# Mutating an antibody Fv against an asterid HMG box

Target, an HMG box domain-containing protein from asterids (possibly a single domain of it): MKPKKPPTAFFYFMEDFRKEYRDDNPDIKSMRDIGKACGEKWKTMAYEEKVMYYDIATEKRAEFDIAMTNFTKKKESGEFDEDDSQLEDDSDFDG

Starting Fv, heavy chain (HC) and light chain (LC) variable domains: VH: QVQLVQSGAEVKKPGSSVKVSCKASGGTSKPVIFSWVRQAPGQGLEWMGRILTSKDHTNYAQKFQGRVTITADKSTSTAYMELSSLRSEDTAVYYCARDLLILVSSYTREEYWGQGTLVTVSS VL: DIQMTQSPSSVSASVGDRVTITCRASQGIGNNLAWYQQTPGKAPKLLIYAASSLQSGVPSRFSGSGSGTDFTLTISSLQPEDFATYYCQQTYSTPLTFGPGTKVDIK

This is the structural model for those sequences.
């Protein structure tokens, strides 16, 4: 099975932001409003505040690269009998 | 007001392991970073590693890779640093620091330090 | 690893003096630099983050400047409680290395 692209640093930040937002605002009204606030915060954060999330994304990318290399080796050797026709999501955006 | 209380001083033999605890008063559900920094007698500060508690994600200085393990228990607001295969040059005061990630509101870092734990490695 | 240096290694100064400490990174780190104060027998205390941002509760006599590789901590009017060792730390990439420290002695 073809490895999936890992999430971006923003994704890992968004998980933490949403949890904190819900804890501070227990009467959550709108996921759209939370998402807007999350995106605006990320744009204003200093690199020092983001660095842990970049570190996580870098590690997951490295894991993906290794998995993709192994997949390519297996495909070249004919070990896969699976049709590789799945659409690949290549909408990858760094903030 | 947050206080970080570390476990007491330890005397260890070369080749053994030490596990230092660091308990934060006033728990939080927010993501925190626990960092470990050591200081040998008369020397400067040396960064060892950190853990982001929300992701259980660690980074270690390469010098300590394979010998250090940093963990956290969110239910007790406690971080741990374990250093194995101790040598005499590991004699130092070991500090923990906690940085609270305040993501929703806009303001500065809130960083607190423990009192330090002296680990003496002697034969 | 990014290496950090500091200058001077020590300084003796009088109360009221302006004290300037410099820190240099072995490669560009943008503004990803912190300054710490450590008094003997105590844990370090964060003074400045992001090169120039003053930490809450830190007196305004402390200021930081610089970017890239060269950074400065300034104490505009030295006070008796400022007797300490000062460390810079790069916060750009792991390991988050510290400088060797600058000891400030009060005359």

Numbering is sequential along each chain, and residues without an HC or LC label belong to the target. The site was a helical, largely acidic surface. Glu15, Asp16, Glu20, Asp23 and Asp24 lined one side and Glu48, Asp55 and Glu59 the other, with Tyr12, Phe13, Phe17, Met52 and Ile56 offering nonpolar contact. All structures and binding effects here were computed, not measured, and may be mistaken.

Each mutant was compared with the working design, the best so far, which was initially the starting Fv.

## The edge at Tyr47 and Glu48

HC Arg109Asn/LC Asn32Phe replaced an arginine that formed a salt bridge with Glu48 and an asparagine that lay against Tyr47. The mutant was predicted to bind far more weakly. No reliable complex emerged, so the cause was uncertain, though asparagine lacks the charge and reach to keep that bridge.

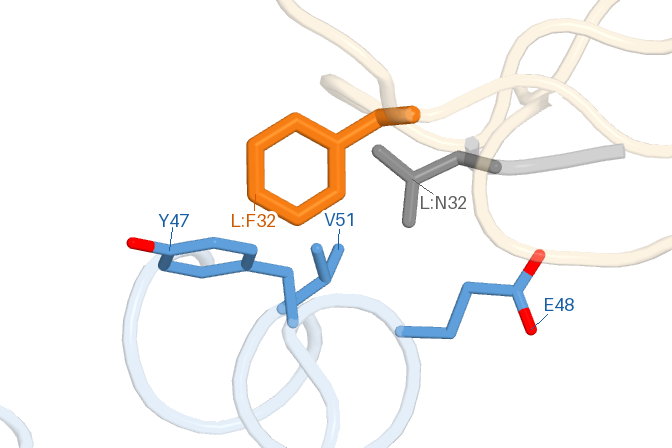
LC Asn32Phe near Tyr47, Glu48 and Val51, with the old side chain gray, the new one orange and target residues blue. Only one of the repeated predictions is pictured each time, with dashes for its possible hydrogen bonds; the text goes by what most predictions agree on, which may be fewer bonds.

## CDR-H2 and the surface from Met52 to Glu59

In HC His57Tyr/HC Ser106Gln/LC Tyr92Asn, the original histidine touched Asp55 and Ile56 and hydrogen-bonded to Glu59. The serine grazed Lys41, while the LC tyrosine rested on Tyr47 and bonded to it through its own backbone. This mutant ranked higher and became the working design. HC Tyr57 extended its packing to Met52 and hydrogen-bonded to the Asp55 backbone. HC Gln106 found no lasting partner, LC Asn92 only brushed Tyr47 and Val51, and HC Ser29 lost a bond to Asp23. The larger ring was a plausible source of the gain, but was not tested alone.

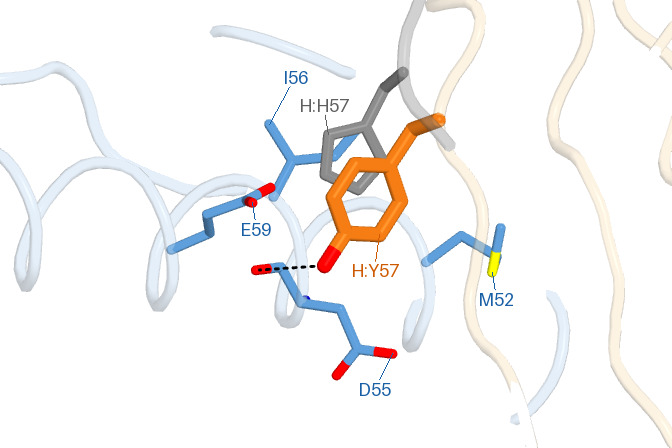
HC His57Tyr beside Met52, Asp55, Ile56 and Glu59.

HC Pro31Leu/HC Tyr57Arg exchanged that ring, along with a proline that sat on Asp16. By the model, binding became much less likely, and the antibody could not be placed with confidence. Arginine complements nearby acids in charge, but may have been a poor substitute for a ring lying over Met52 and Ile56.

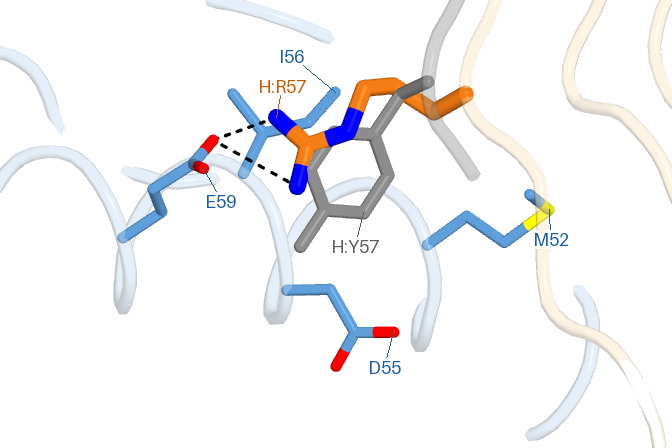
HC Tyr57Arg with Met52, Asp55, Ile56 and Glu59.

HC Tyr57Asn/HC Val104Glu/HC Tyr107Gln altered the same tyrosine, a valine touching Phe17, Glu20, Tyr21 and Asp24, and a tyrosine skimming Lys41. It ranked far lower, with no trustworthy pose. Beyond the missing ring, a glutamate beside Glu20 and Asp24 could have been repelled.

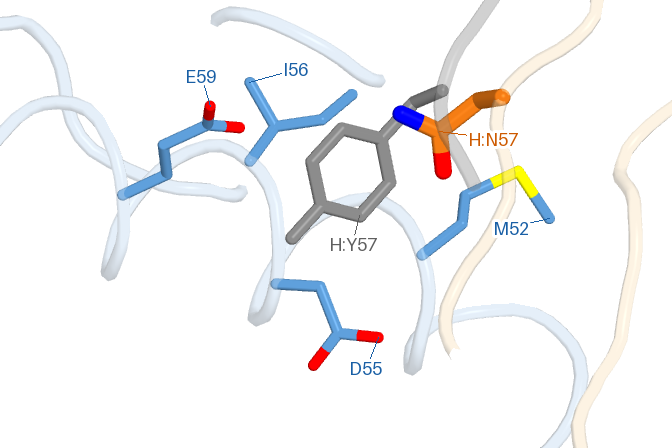
HC Tyr57Asn next to Met52, Asp55, Ile56 and Glu59.

HC Pro31Thr/HC Tyr57Leu/LC Tyr49Lys again changed the residues on Asp16 and the Met52 patch, plus a framework tyrosine without stable target contact. A much weaker binder was expected, and its placement was unresolved. Leucine offers nonpolar bulk but no side-chain hydrogen bond, one possible explanation among the three mutations.

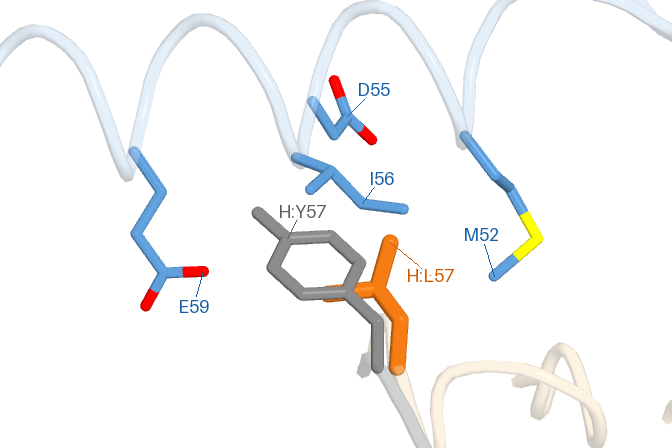
HC Tyr57Leu alongside Met52, Asp55, Ile56 and Glu59.

Before HC Lys55Arg/LC Asn92Leu, the lysine bridged to Glu15 and Asp16, packed against Tyr12 and Ile56, and hydrogen-bonded to the Tyr12 backbone. The asparagine hardly reached Tyr47 and Val51. The pair was predicted to impair binding. Arginine kept all the lysine's contacts and leucine met Glu48, so the local contacts did not explain the drop. Elsewhere, HC Tyr57 gained a bond to Asp55, but HC Lys30 left Glu20 and HC Arg50 left Met52.

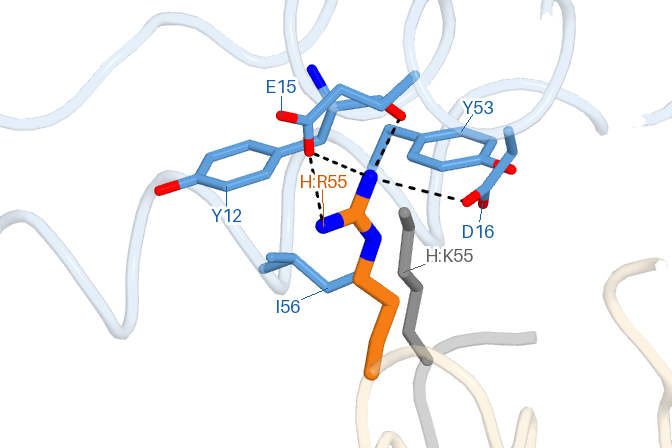
HC Lys55Arg among Tyr12, Glu15, Asp16, Tyr53 and Ile56.

## The nonpolar contacts at Phe13, Phe17 and Met52

HC Arg50Ile/HC Leu103Asp replaced an arginine lying on Met52 and a leucine nestled against Phe13, Asp16, Phe17 and Glu20. The mutant ranked much lower and gave no dependable structure. Aspartate probably suited this spot poorly, bringing negative charge next to aromatic rings and other acids.

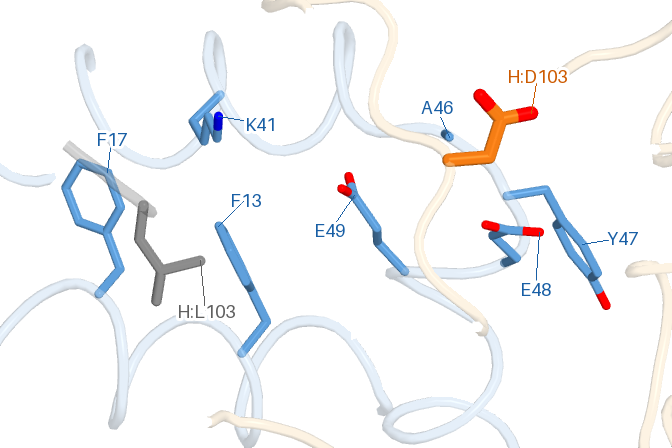
HC Leu103Asp, laid onto the earlier design's pose, with Phe13, Phe17, Lys41 and Ala46 through Glu49.

HC Arg50Pro/HC Leu52Lys changed two residues that touched Met52, the leucine also reaching Tyr53. These mutations were predicted to impair binding severely, and the pose was uncertain. Proline might have distorted the strand leading into CDR-H2, or lysine might have placed a charge on a nonpolar contact.

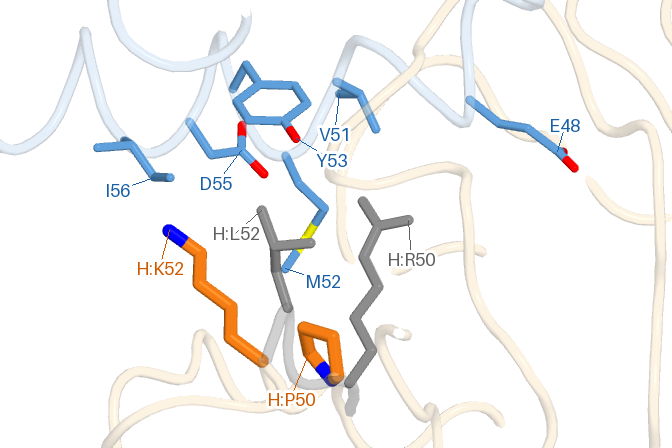
HC Arg50Pro/HC Leu52Lys, overlaid on the earlier design's pose, near Glu48, Met52, Tyr53 and Ile56.

## The heavy-chain loops around Asp16 and Glu20

HC Lys55Leu/HC Tyr57Phe substituted the lysine bonded to Tyr12, Glu15 and Asp16 and the tyrosine bonded to Asp55. The model made this mutant far less likely to bind and settled on no clear arrangement. Neither new side chain can hydrogen-bond, suggesting that nonpolar packing alone was insufficient at one or both positions.

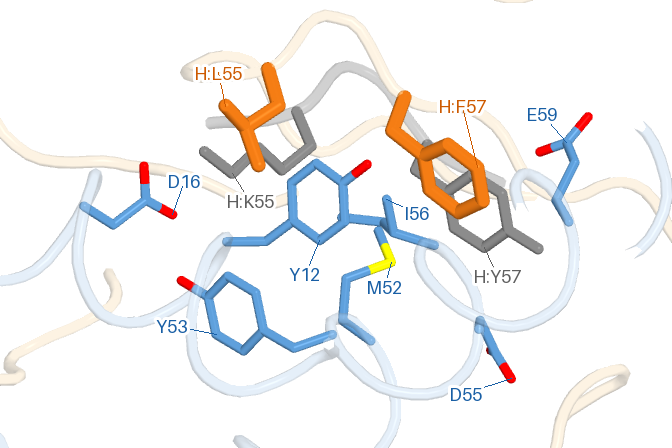
HC Lys55Leu/HC Tyr57Phe with Tyr12, Asp16, Met52, Asp55, Ile56 and Glu59.

HC Pro31Ile/HC Lys55His/HC Tyr57His revisited those two residues and the proline on Asp16. Its ranking was about unchanged, so the working design stayed. Isoleucine still touched Asp16. HC His55 kept the Tyr12 backbone bond, packed against Tyr12, Glu15 and Ile56, and hydrogen-bonded to Asp16, while HC His57 gave up Met52 and bonded to Glu59. The lysine's salt bridges seemed dispensable, although gains and losses could have cancelled.

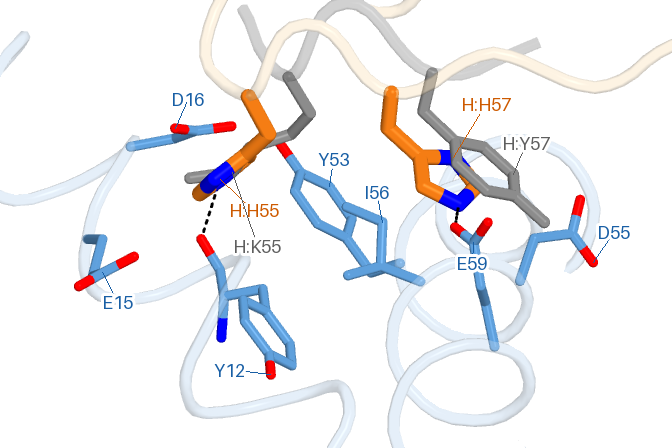
HC Lys55His/HC Tyr57His near Tyr12, Glu15, Asp16, Asp55, Ile56 and Glu59.

HC Ile102Tyr/HC Leu103Phe enlarged an isoleucine whose backbone bonded to Lys41 and the leucine against Phe13 and Phe17. The result was expected to be a weaker binder. Phenylalanine kept the leucine's contacts and added Lys41, Met45 and Tyr53, but HC Tyr102 lost the backbone bond and HC Lys30 lost its bridge to Glu20. Despite new contacts elsewhere too, the added bulk may have seated the loop less well.

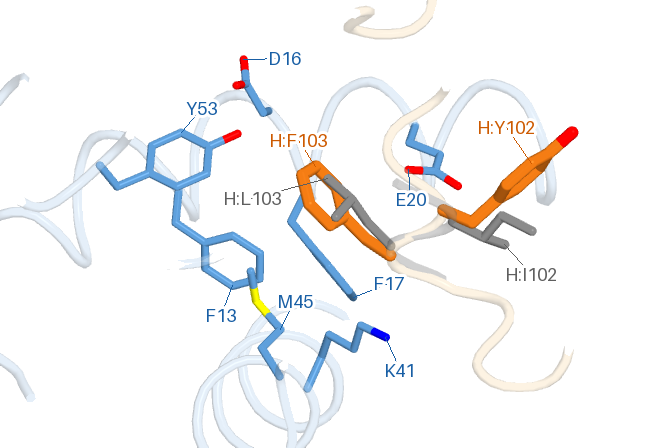
HC Ile102Tyr/HC Leu103Phe with Phe13, Asp16, Phe17, Glu20, Lys41, Met45 and Tyr53.

HC Lys55Tyr/LC Asn32Ser removed the lysine bridging Glu15 and Asp16 and the asparagine on Tyr47. Predicted binding stayed roughly level, and the mutations were not kept. Tyrosine retained the Tyr12 backbone bond and the packing on Tyr12 and Ile56, while serine made no consistent contact. This again suggested that HC position 55 did not require a charge.

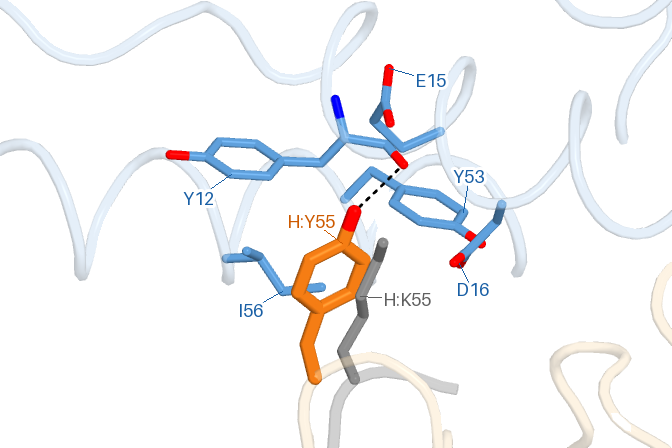
HC Lys55Tyr beside Tyr12, Glu15, Asp16, Tyr53 and Ile56.

In HC Ser54Asn/HC Leu101Asn, the serine had hydrogen-bonded to Asp16 and the leucine had only grazed Glu20 and Tyr53. Much weaker binding was predicted, without a credible pose. Asparagine may have been too large to reproduce the serine's bond, though the CDR-H3 mutation could also have been responsible.

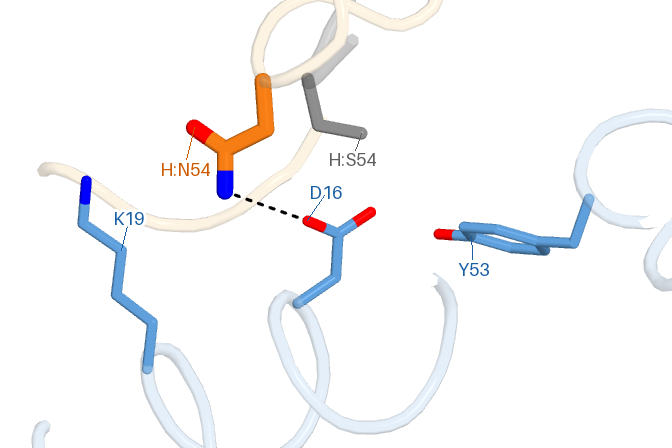
HC Ser54Asn near Asp16, Lys19 and Tyr53.

HC Lys30Arg/HC Lys55His replaced the lysine paired with Glu20 and Asp24 and the one paired with Glu15 and Asp16. The mutant was predicted to bind more tightly and was adopted as the working design. Arginine packed against and bridged Glu20 and Asp23, and histidine again bonded to Asp16 and the Tyr12 backbone. The pose shifted: HC Pro31 reached Lys19 and HC Leu101 reached Asp16, while some packing on Met52, Tyr53 and Glu20 was lost. Arginine's broad charged group may have suited the acidic cluster, but its share was not isolated.

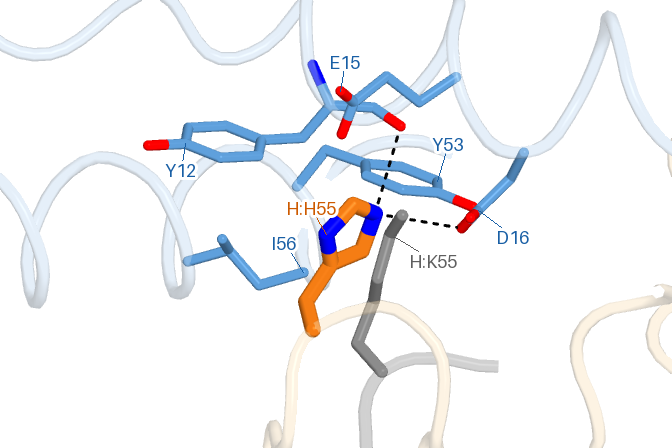
HC Lys55His among Tyr12, Glu15, Asp16, Tyr53 and Ile56.

## CDR-H3 and the flanking loops

HC Tyr57Asp/HC Ile102Val/HC Tyr107Phe changed the ring spanning Met52 to Glu59, an isoleucine just brushing Glu20, and a tyrosine with no regular partner. It ranked far lower, and no convincing complex formed. The other two mutations being conservative, an aspartate facing Asp55 and Glu59 was the likeliest cause.

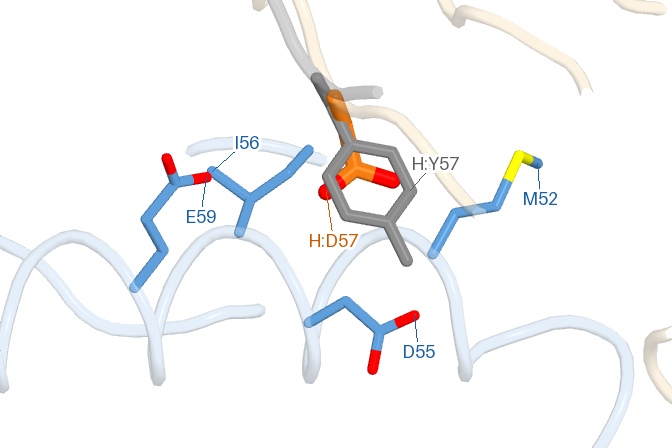
HC Tyr57Asp with Met52, Asp55, Ile56 and Glu59.

HC Tyr57His/HC Leu103Thr altered that ring and the leucine on Phe13, Asp16 and Phe17, whose backbone bonded to Glu20. By the model, this mutant was less likely to bind. The pose moved, with histidine bonding to Glu59 but missing Met52, and threonine holding only a backbone bond to Lys41. HC Arg30 switched from Asp23 to Asp24. Losing contact with both phenylalanines may have contributed.

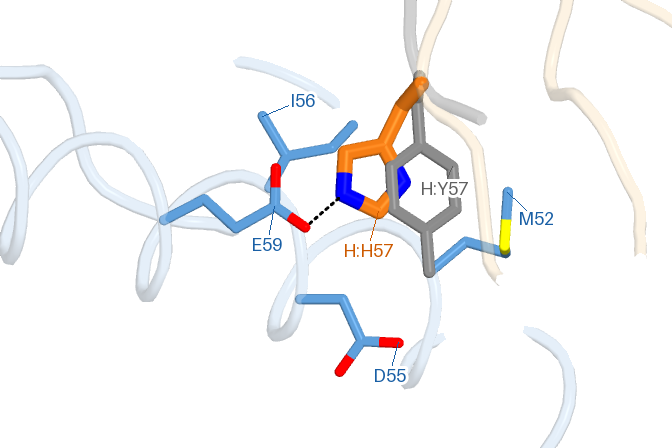
HC Tyr57His next to Met52, Asp55, Ile56 and Glu59.

HC Leu101Lys/HC Leu103Thr paired the same mutation at position 103 with replacement of the leucine on Asp16. The combination was predicted to improve binding and became the working design. Here threonine kept the leucine's packing and backbone bond and added another hydrogen bond to Glu20. Lysine only skimmed Glu20, though its charge may have suited the acidic surroundings. HC Arg30 also gained Asp24, HC Pro31 met Glu20 and HC Ile33 met Met52. Threonine's fit apparently depended on the accompanying residues.

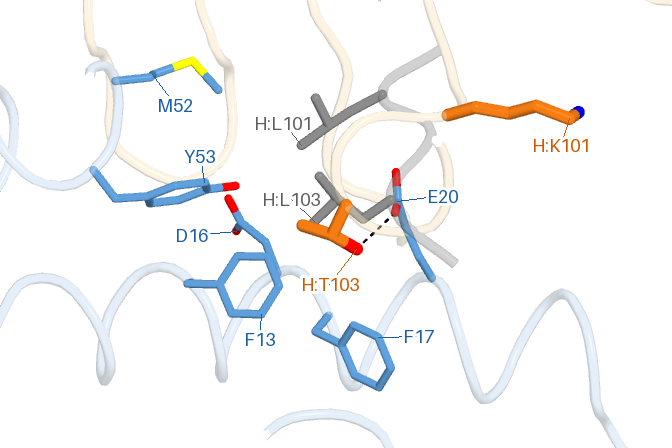
HC Leu101Lys/HC Leu103Thr with Phe13, Asp16, Phe17, Glu20, Met52 and Tyr53.

HC Ser29His/HC Ser54Gly replaced a serine in faint contact with Lys19 and the serine bonded to Asp16. The mutant ranked lower. Histidine remained just as peripheral, glycine lost the bond to Asp16, and neighboring HC His55 lost its bond to Tyr12. HC Ser54 may therefore have helped hold CDR-H2 in place.

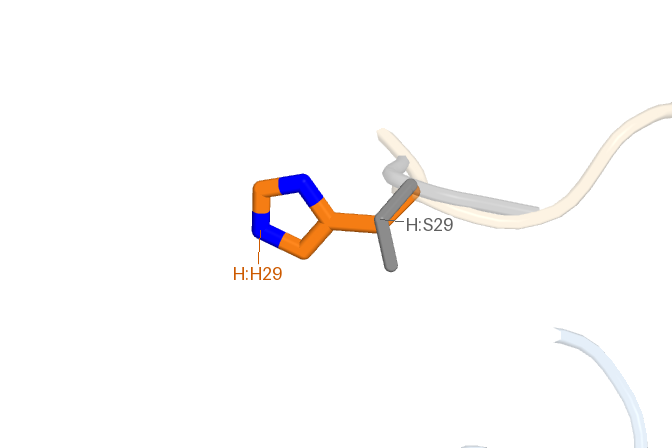
HC Ser29His, with no target residue close enough to be drawn.

## The interface as a whole

The best design carried HC Lys30Arg/Lys55His/His57Tyr/Leu101Lys/Leu103Thr/Ser106Gln and LC Tyr92Asn. It ranked far higher than the starting Fv, and its interface was modelled with moderate confidence.

Final sequence: VH: QVQLVQSGAEVKKPGSSVKVSCKASGGTSRPVIFSWVRQAPGQGLEWMGRILTSHDYTNYAQKFQGRVTITADKSTSTAYMELSSLRSEDTAVYYCARDLKITVSQYTREEYWGQGTLVTVSS VL: DIQMTQSPSSVSASVGDRVTITCRASQGIGNNLAWYQQTPGKAPKLLIYAASSLQSGVPSRFSGSGSGTDFTLTISSLQPEDFATYYCQQTNSTPLTFGPGTKVDIK

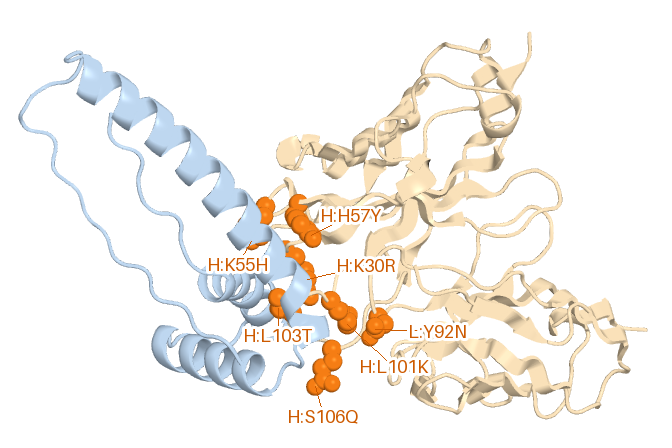
The whole final complex, with the target pale blue, the binder pale orange and side chains that differ from the start as orange spheres.

The predictions favored a heavy-chain interface combining hydrogen-bond donors with compact packing, although no mutation was tested alone. CDR-H1 was best served by arginine at HC 30, facing Glu20, Asp23 and Asp24. In CDR-H2, the model preferred a small hydroxyl at HC 54 for Asp16, a donor such as histidine at HC 55 for the Tyr12 backbone, and a polar ring, best tyrosine, at HC 57 across Met52, Asp55, Ile56 and Glu59. HC Ile33 and HC Leu52 supplied nonpolar cover for Met52. In CDR-H3, the backbone of HC 102 to 104 gripped Glu20, and Phe13 and Phe17 suited a modest side chain at HC 103, either leucine or, alongside HC Lys101 and HC Tyr57, threonine.

The predictions disfavored mutants that put acids at HC 57, 103 or 104, lacked a polar ring at HC 57, replaced HC Ser54, or enlarged HC 102 and 103 together. On this acidic target, added positive charge or extra contacts did not by themselves ensure better predicted binding.